A lone tryptophan sat among the charged side chains of the site studied here, on a dual specificity protein phosphatase-like protein from Bacteroidota. The binder was a 91-residue minibinder, and each mutant was compared with the incumbent, the best design up to that point. All structures were computational predictions, and all outcomes were calculated from their interfaces rather than measured.

Target sequence: MINSIIPYERSYWVLPNKLLAGEIPSSKTESRKIEKINNLLDYNIDVIINLMEEVEKNFSNEILEDYSITLYKEAAKKNKKIEVFRYAIKDLNVPTENFMTEILNKIDEQIALGKRVYVHCWGGVGRTGTVIGCYLLRHEFAESQNVIDTINYLKRTTNIAHRSSPETEEQRQFVLNWSSNK

Starting binder: MLIEFEFEGFKVRVEFENGEMRFKIGGVNVPVSVFYEEDGDLIMSVAADGQRFPAQLEETSDLAKLARQIIEVTKKALKEVFEKRRRKALQ

Predicted complex (target, then binder):
């Protein structure tokens, strides 16, 4: 099963045509970054919830470039408006409960305005899975005993289907302890 | 595949199921990411003490060779973790 040890850089619908989750829409190769960005624009994403800190490094210890400048430039070429809201969560960690509530409120607010929302961290598994797990519980799309399975079911069509989401035990416990209506 | 070894008194257990690697040190789950960079490099990154410890793996269909690489990367990461903790204890 060596061929199943490959990277997964994809997205998945949490709510079809409303809420998409996945990896950072960037790359160290400019053409690949532009391609990923235009894919989001072609999916009619209106709002990006960026869970990354302003300065994070890739696995080569290189600072990840801010994709927002390229994003706005490409959106302008297509006469599309797109907004990026940063809700930074330290890599491998969880937010406070109040901060998670703010993230979920922002997602719900934007969807209520008819906007399509994309939530991402670096790889789309750890911090993203934490937010999506809490989202599913808030809306009772899942319950504590099956929310982890539900996240991974939603990812099943991606090349990251076999990666456990969220990533850390602390993140899993944060999700499992989340209650509906928060 | 299952890889078990001891490093400085700690049991390390690495399980590979359904293409996902599960990593335990002293019975505690430790996050691991294995993925291709866009330039084609295969990276294994172990997360411990709020840090990631990445290393490049040489792609191979030889399971014994893959296991040896995993052990080597893991020991390197653990050595760095223990050195960091020792420096904190001396402060």
């Amino acid at each position: 099963m060596i061929n199943s040890i490959i990277p997964y850089e994809r997205s998945y619908w949490v709510l079809p045509n409303k809420l998409l989750a996945g990896e950072i829409p960037s790359s160290k190769t400019e053409s690949r970054k532009i391609e990923k960005i235009n894919n989001l624009l072609d999916y009619n994403i209106d709002v990006i919830i960026n869970l990354m800190e302003e300065v994070e490094k890739n696995f080569s210890n290189e600072i990840l470039e801010d994709y927002s400048i390229t994003l706005y430039k490409e959106a302008a070429k297509k006469n599309k408006k797109i907004e990026v809201f940063r809700y930074a969560i330290k890599d491998l960690n969880v937010p406070t409960e109040n901060f998670m509530t703010e993230i979920l409120n922002k997602i719900d607010e934007q969807i209520a305005l008819g906007k399509r929302v994309y939530v991402h961290c670096w790889g789309g598994v750890g911090r993203t899975g934490t937010v999506i797990g809490c989202y599913l519980l808030r809306h009772e799309f899942a319950e504590s005993q099956n929310v982890i399975d539900t996240i991974n079911y939603l990812k099943r069509t991606t090349n990251i289907a076999h990666r456990s989401s969220p990533e850390t035990e602390e993140q899993r416990q944060f999700v499992l302890n989340w209650s509906s209506n928060k | 595949m299952l890889i078990e070894f001891e490093f400085e008194g700690f049991k390390v257990r690495v399980e590979f199921e359904n293409g996902e690697m599960r990593f335990k040190i002293g019975g505690v789950n430790v996050p691991v990411s294995v993925f291709y960079e866009e330039d084609g490099d295969l990276i294994m990154s172990v997360a411990a003490d709020g840090q990631r410890f990445p290393a490049q793996l040489e792609e191979t269909s030889d399971l014994a060779k893959l296991a040896r690489q995993i052990i080597e990367v893991t020991k390197k990461a653990l050595k760095e973790v223990f050195e960091k903790r020792r420096r904190k204890a001396l402060q």

The starting binder could not be placed on the target with confidence.

## Mutant 1: R52K

R52K ranked lower than the starting design. The mutation kept a positive charge on the binder's sixth strand but exchanged arginine's broad guanidinium group for a compact amine. Neither design had a reliable pose, so contacts could not explain the difference.

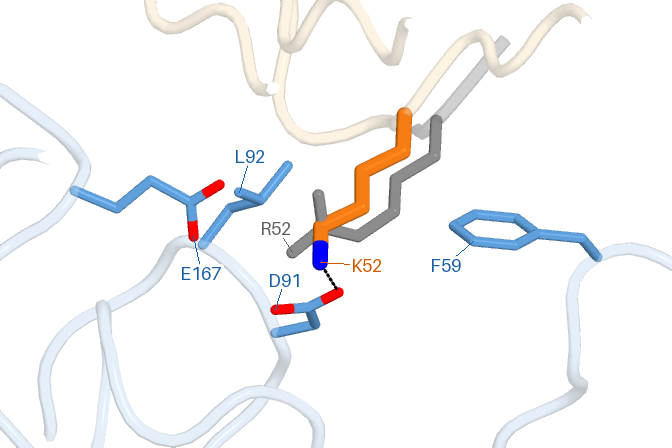
R52K is shown near target Phe59, Asp91, Leu92 and Glu167, with the old side chain gray, the new one orange and target residues blue. Throughout, dashed lines are the polar contacts of just the one model drawn; a bond that most other predictions lack is treated as absent in the text.

## Mutant 2: E20A

E20A brought a predicted gain and became the incumbent. Removing this carboxylate from the third strand gave a design that could be placed confidently, with Ala20 just grazing the target's His162. So faint a contact hardly explained the gain, and there was no dependable earlier pose for comparison.

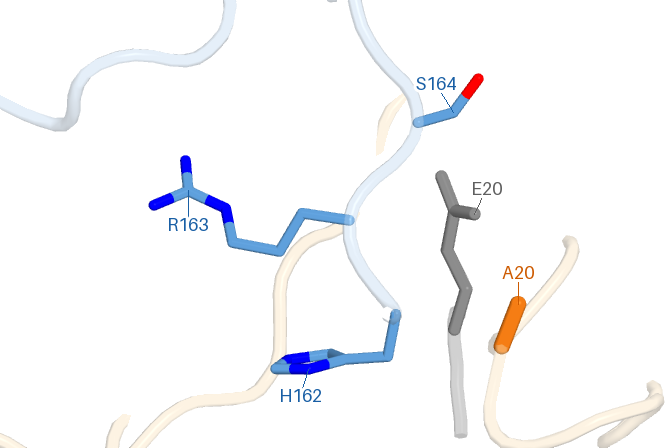
E20A is shown beside target His162, Arg163 and Ser164.

## Mutant 3: E37Q and E38R

Together, E37Q and E38R produced a large predicted loss. The binder's Glu37, on the fourth strand, had only brushed target Phe59 and Trp122. Glu38, in the following loop, had formed salt bridges with target Arg32 and Lys36 and a hydrogen bond to Ser27, despite lying near the like-charged Glu23. The mutant had no reliable pose. Reversing a charge beside basic residues was a plausible cause, but this pair could not separate the mutations.

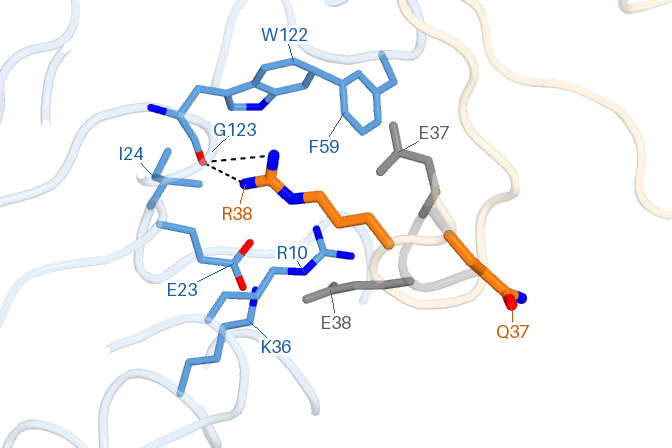
E37Q and E38R are shown with target residues including Glu23, Lys36, Phe59 and Trp122.

## Mutant 4: R52I

The R52I mutant was a far poorer predicted binder. In the incumbent, Arg52 made salt bridges with target Asp91 and Glu167 and rested against Leu92, although the positive Arg163 was close by. Isoleucine offered a greasy surface but neither the reach nor the charge to pair with those acids, which probably explained why the pose became uncertain.

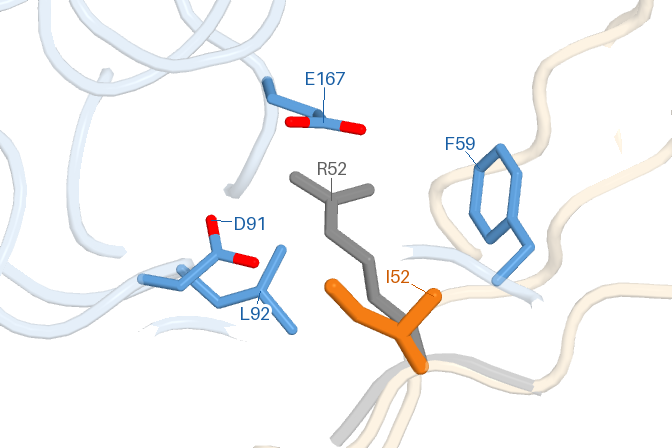
R52I is laid onto the earlier design's pose, near target Phe59, Asp91, Leu92 and Glu167.

## Mutant 5: S33A

S33A ranked far lower. The binder's Ser33, on the fourth strand, had lain against target Arg163 and hydrogen-bonded to it. Alanine lacked the hydroxyl, and no dependable pose remained, suggesting that this small polar contact helped hold the incumbent's arrangement.

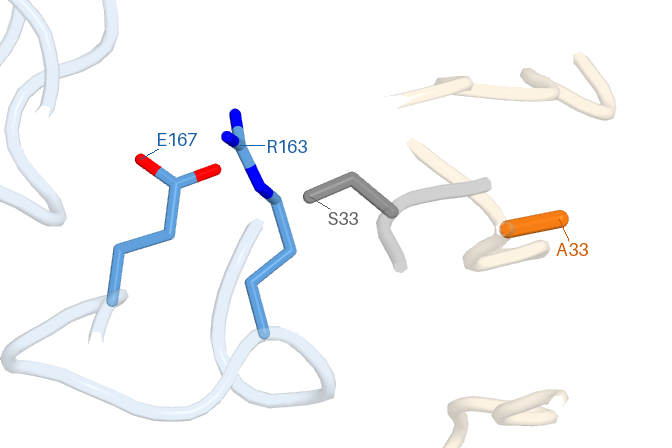
S33A is laid onto the earlier design's pose, beside target Arg163 and Glu167.

## Mutant 6: A47Y

With A47Y, the binder was predicted to bind much more weakly. Ala47, on the fifth strand, had tucked its methyl group against target Leu92. The tyrosine mutant could not be placed confidently, perhaps because an aromatic ring needed more room than this close contact allowed.

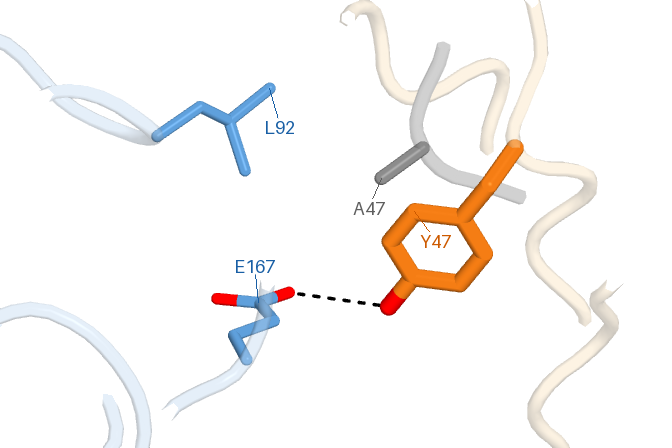
A47Y is shown near target Leu92 and Glu167.

## Mutant 7: E38A and S45R

Combining E38A with S45R gave a large predicted loss. The first mutation removed the carboxylate that paired with target Arg32 and Lys36. The second put a long, charged side chain on the fifth strand, where Ser45 had rested against target Phe59. Lost attraction, crowding or both could have left the pose uncertain.

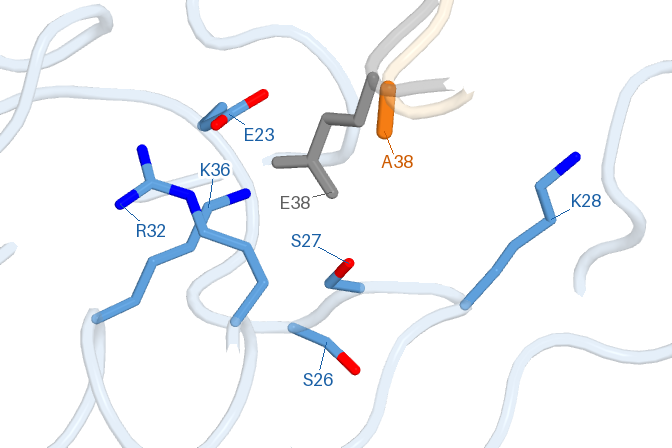
E38A is laid onto the earlier design's pose, with target residues including Ser27, Arg32 and Lys36.

## Mutant 8: E37V

E37V ranked about level with the incumbent, which was retained. Valine packed against target Phe59, where glutamate had only skimmed Phe59 and Trp122. A β-branched, nonpolar residue generally suits both a strand and an aromatic neighbor, yet the closer contact brought no evident benefit.

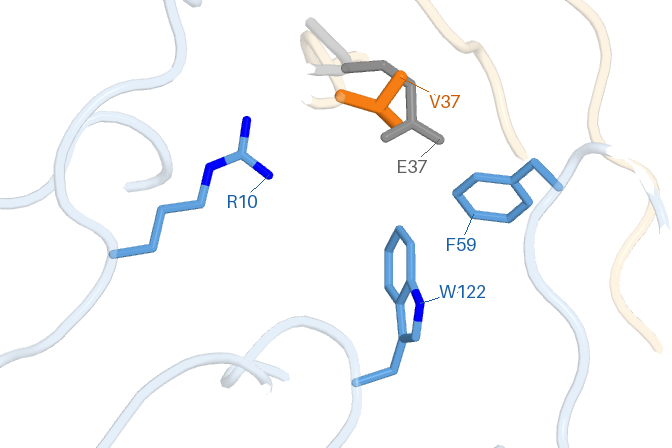
E37V is shown near target Arg10, Phe59 and Trp122.

## Mutant 9: E37M

Predicted binding was essentially unchanged by E37M, and the incumbent stayed. The flexible methionine made glancing contact with target Phe59 and Trp122, as glutamate had, and also with Ser60. Taken with the valine result, this suggested that binder position 37 contributed little, whether acidic or nonpolar.

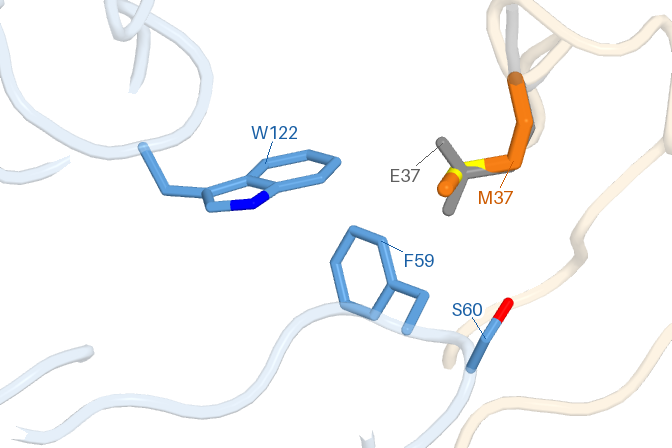
E37M is shown near target Phe59, Ser60 and Trp122.

## Mutant 10: E38R

E38R alone made a poorer predicted binder. An arginine now stood where glutamate had paired with target Arg32 and Lys36, and the pose was no longer reliable. Replacing attraction with repulsion was the likely reason. This mutation was therefore harmful by itself, although the loss was smaller than when E37Q accompanied it.

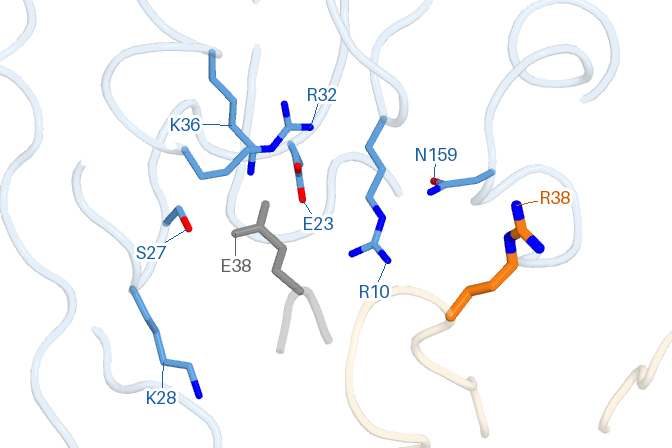
E38R is laid onto the earlier design's pose, with target residues including Ser27, Lys28, Arg32 and Lys36.

## Mutant 11: R52L

R52L ranked far below the incumbent. Leucine might have matched target Leu92, but it could not replace Arg52's salt bridges to Asp91 and Glu167, and the mutant had no trustworthy placement. As with isoleucine, hydrophobic packing seemed insufficient. The earlier loss with lysine hinted that arginine's shape mattered as well as its charge.

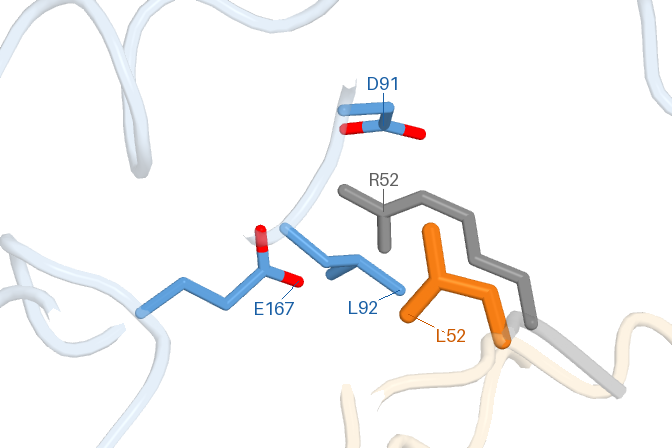
R52L is laid onto the earlier design's pose, near target Asp91, Leu92 and Glu167.

## Mutant 12: P31T

P31T was predicted to bind much more tightly and became the incumbent. Pro31, on the binder's fourth strand, had packed against target Glu167 and Thr168. Threonine kept the packing with Glu167 and added a hydrogen bond to its backbone. Unlike proline, threonine has a hydroxyl and a backbone NH available for bonding, and it favors strands.

The interface also shifted elsewhere. Binder Arg22 gained hydrogen bonds to the backbone of target Pro166 and Glu167, and binder Asn29 settled against Glu169. Meanwhile, Ser33 lost its contacts with target Arg163, and the backbone of binder Val34 lost its hydrogen bond to His162. The gain probably reflected this whole rearrangement, in which the Ser33 contact was no longer needed.

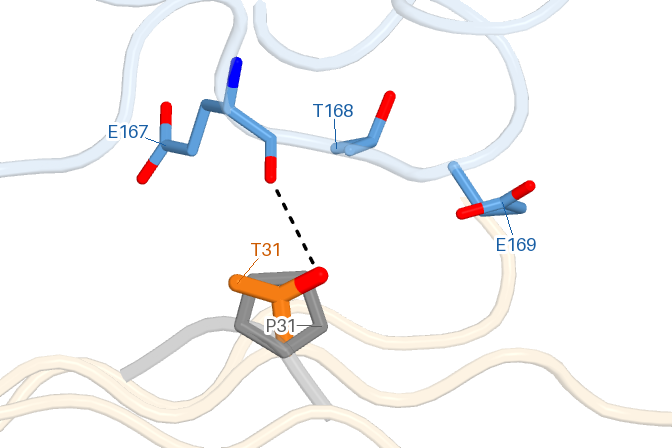
P31T is shown beside target Glu167, Thr168 and Glu169.

## Mutant 13: A47R

A large predicted loss followed A47R. Arginine might have been attracted to the target's nearby acids, but the pose became uncertain when it replaced the methyl group against Leu92. As with tyrosine, size was a likely problem.

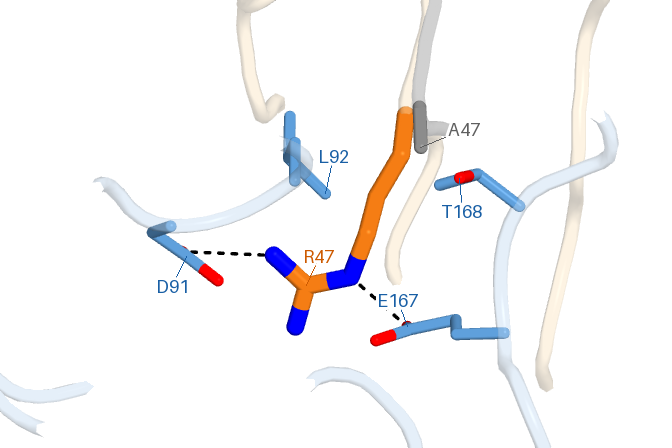
A47R is shown near target Asp91, Leu92, Glu167 and Thr168.

## Mutant 14: A47E

The A47E mutant ranked much lower. It retained a pose, in which Glu47 still touched target Leu92 but also pressed against Glu167, bringing like charges together. Binder Thr31 lost its hydrogen bond and packing with that same Glu167. Repulsion may have contributed, but losses with aromatic, basic and acidic replacements pointed to limited space as the shared cause.

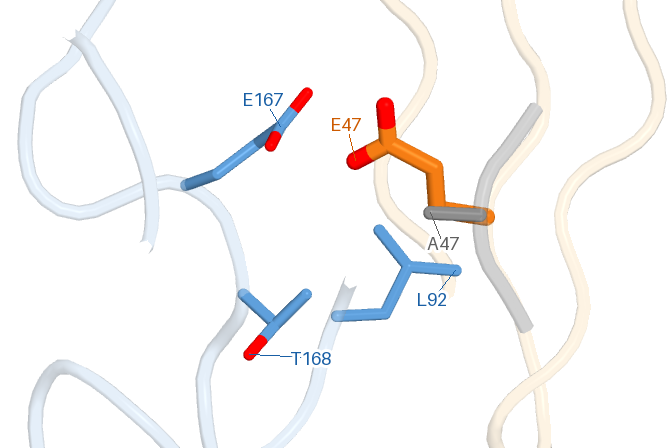
A47E is shown near target Leu92, Glu167 and Thr168.

## Mutant 15: A20E and P54G

A20E with P54G gave a predicted gain, and both were carried forward in the new incumbent. Ala20 had by then no steady target contact. The restored glutamate packed against target Arg163 and Ser164 and hydrogen-bonded to Ser164, including its backbone. On the sixth strand, Pro54 had leaned on target Phe59, which glycine only grazed. Packing was also lost between binder Thr31 and target Glu167, and between binder Phe35 and target His162.

Neither mutation could be credited alone. Since removing Glu20 had helped earlier, its value may have depended on the surrounding sequence, now containing Thr31 and Gly54.

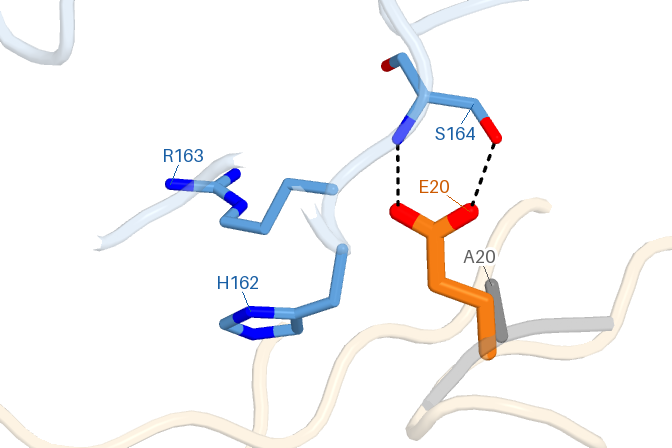
A20E is shown beside target His162, Arg163 and Ser164.

## Mutant 16: K84A

K84A made no appreciable difference to the ranking and was not kept. This position lay on the binder's helix, and neither lysine nor alanine made steady contact with the target, consistent with a neutral result.

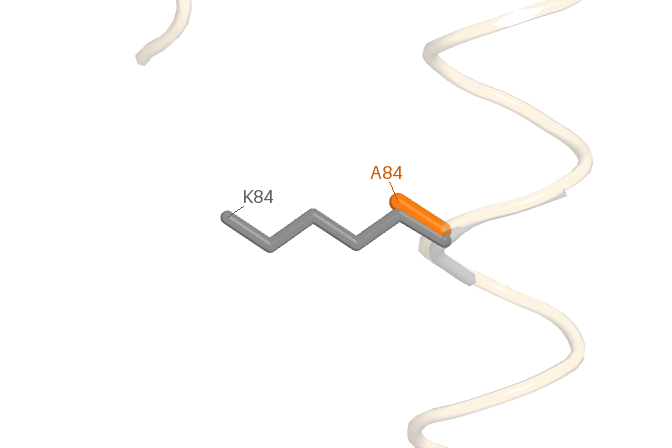
K84A is shown with no target residue close enough to be drawn.

## Mutant 17: F35I and R52E

The mutant carrying F35I and R52E was a far poorer predicted binder. Phe35, on the fourth strand, had packed against target Phe59 and Arg163, and isoleucine lacked its broad aromatic face. Arg52 had contacted Phe59 and Leu92 while pairing with Asp91 and Glu167, acids that glutamate would be expected to repel. No reliable pose remained. Earlier results made R52E a strong suspect, but the effect of F35I was not isolated.

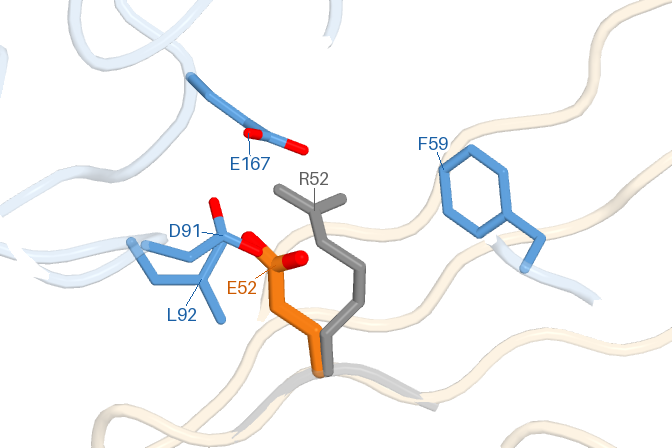
R52E is laid onto the earlier design's pose, near target Phe59, Asp91, Leu92 and Glu167.

## What the predictions favored

Mutant 15 was the best design overall, ranking far higher than the start and having a confidently predicted interface. With Glu20 restored, its net mutations were P31T and P54G.

Final binder: MLIEFEFEGFKVRVEFENGEMRFKIGGVNVTVSVFYEEDGDLIMSVAADGQRFGAQLEETSDLAKLARQIIEVTKKALKEVFEKRRRKALQ

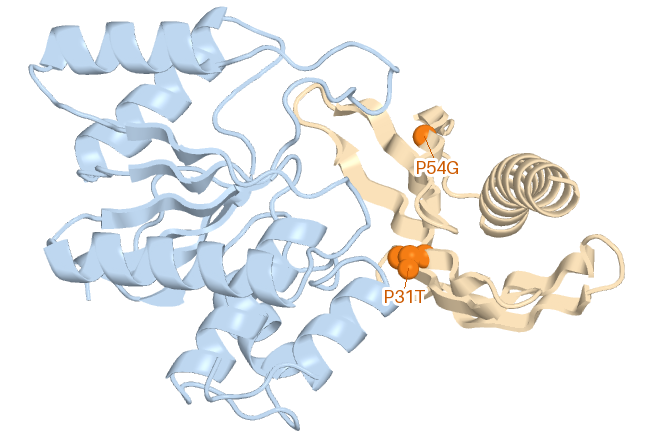
The whole final complex is shown with the target pale blue, the binder pale orange and side chains that differ from the start as orange spheres.

The predictions favored complementary charges at separate patches: binder Arg52 against target Asp91 and Glu167, and binder Glu38 against target Arg32 and Lys36. They also favored threonine at binder position 31, hydrogen-bonding alongside Arg22 to the target backbone around Glu167, and a small alanine at position 47 against Leu92.

Other modelled contacts were less well tested. Binder Phe35, Ile43 and Ser45 covered target Phe59. Binder Glu20, Asn29 and the backbone of Tyr36 hydrogen-bonded to target Ser164, Glu170 and Arg10, respectively, while binder Asp39 paired with target Lys28.

Binder positions 37 and 84 offered no gain with the side chains tested singly. The changes to avoid, according to the predictions, were replacing Arg52, even with lysine, putting a positive charge at position 38, enlarging Ala47 and returning proline to position 31.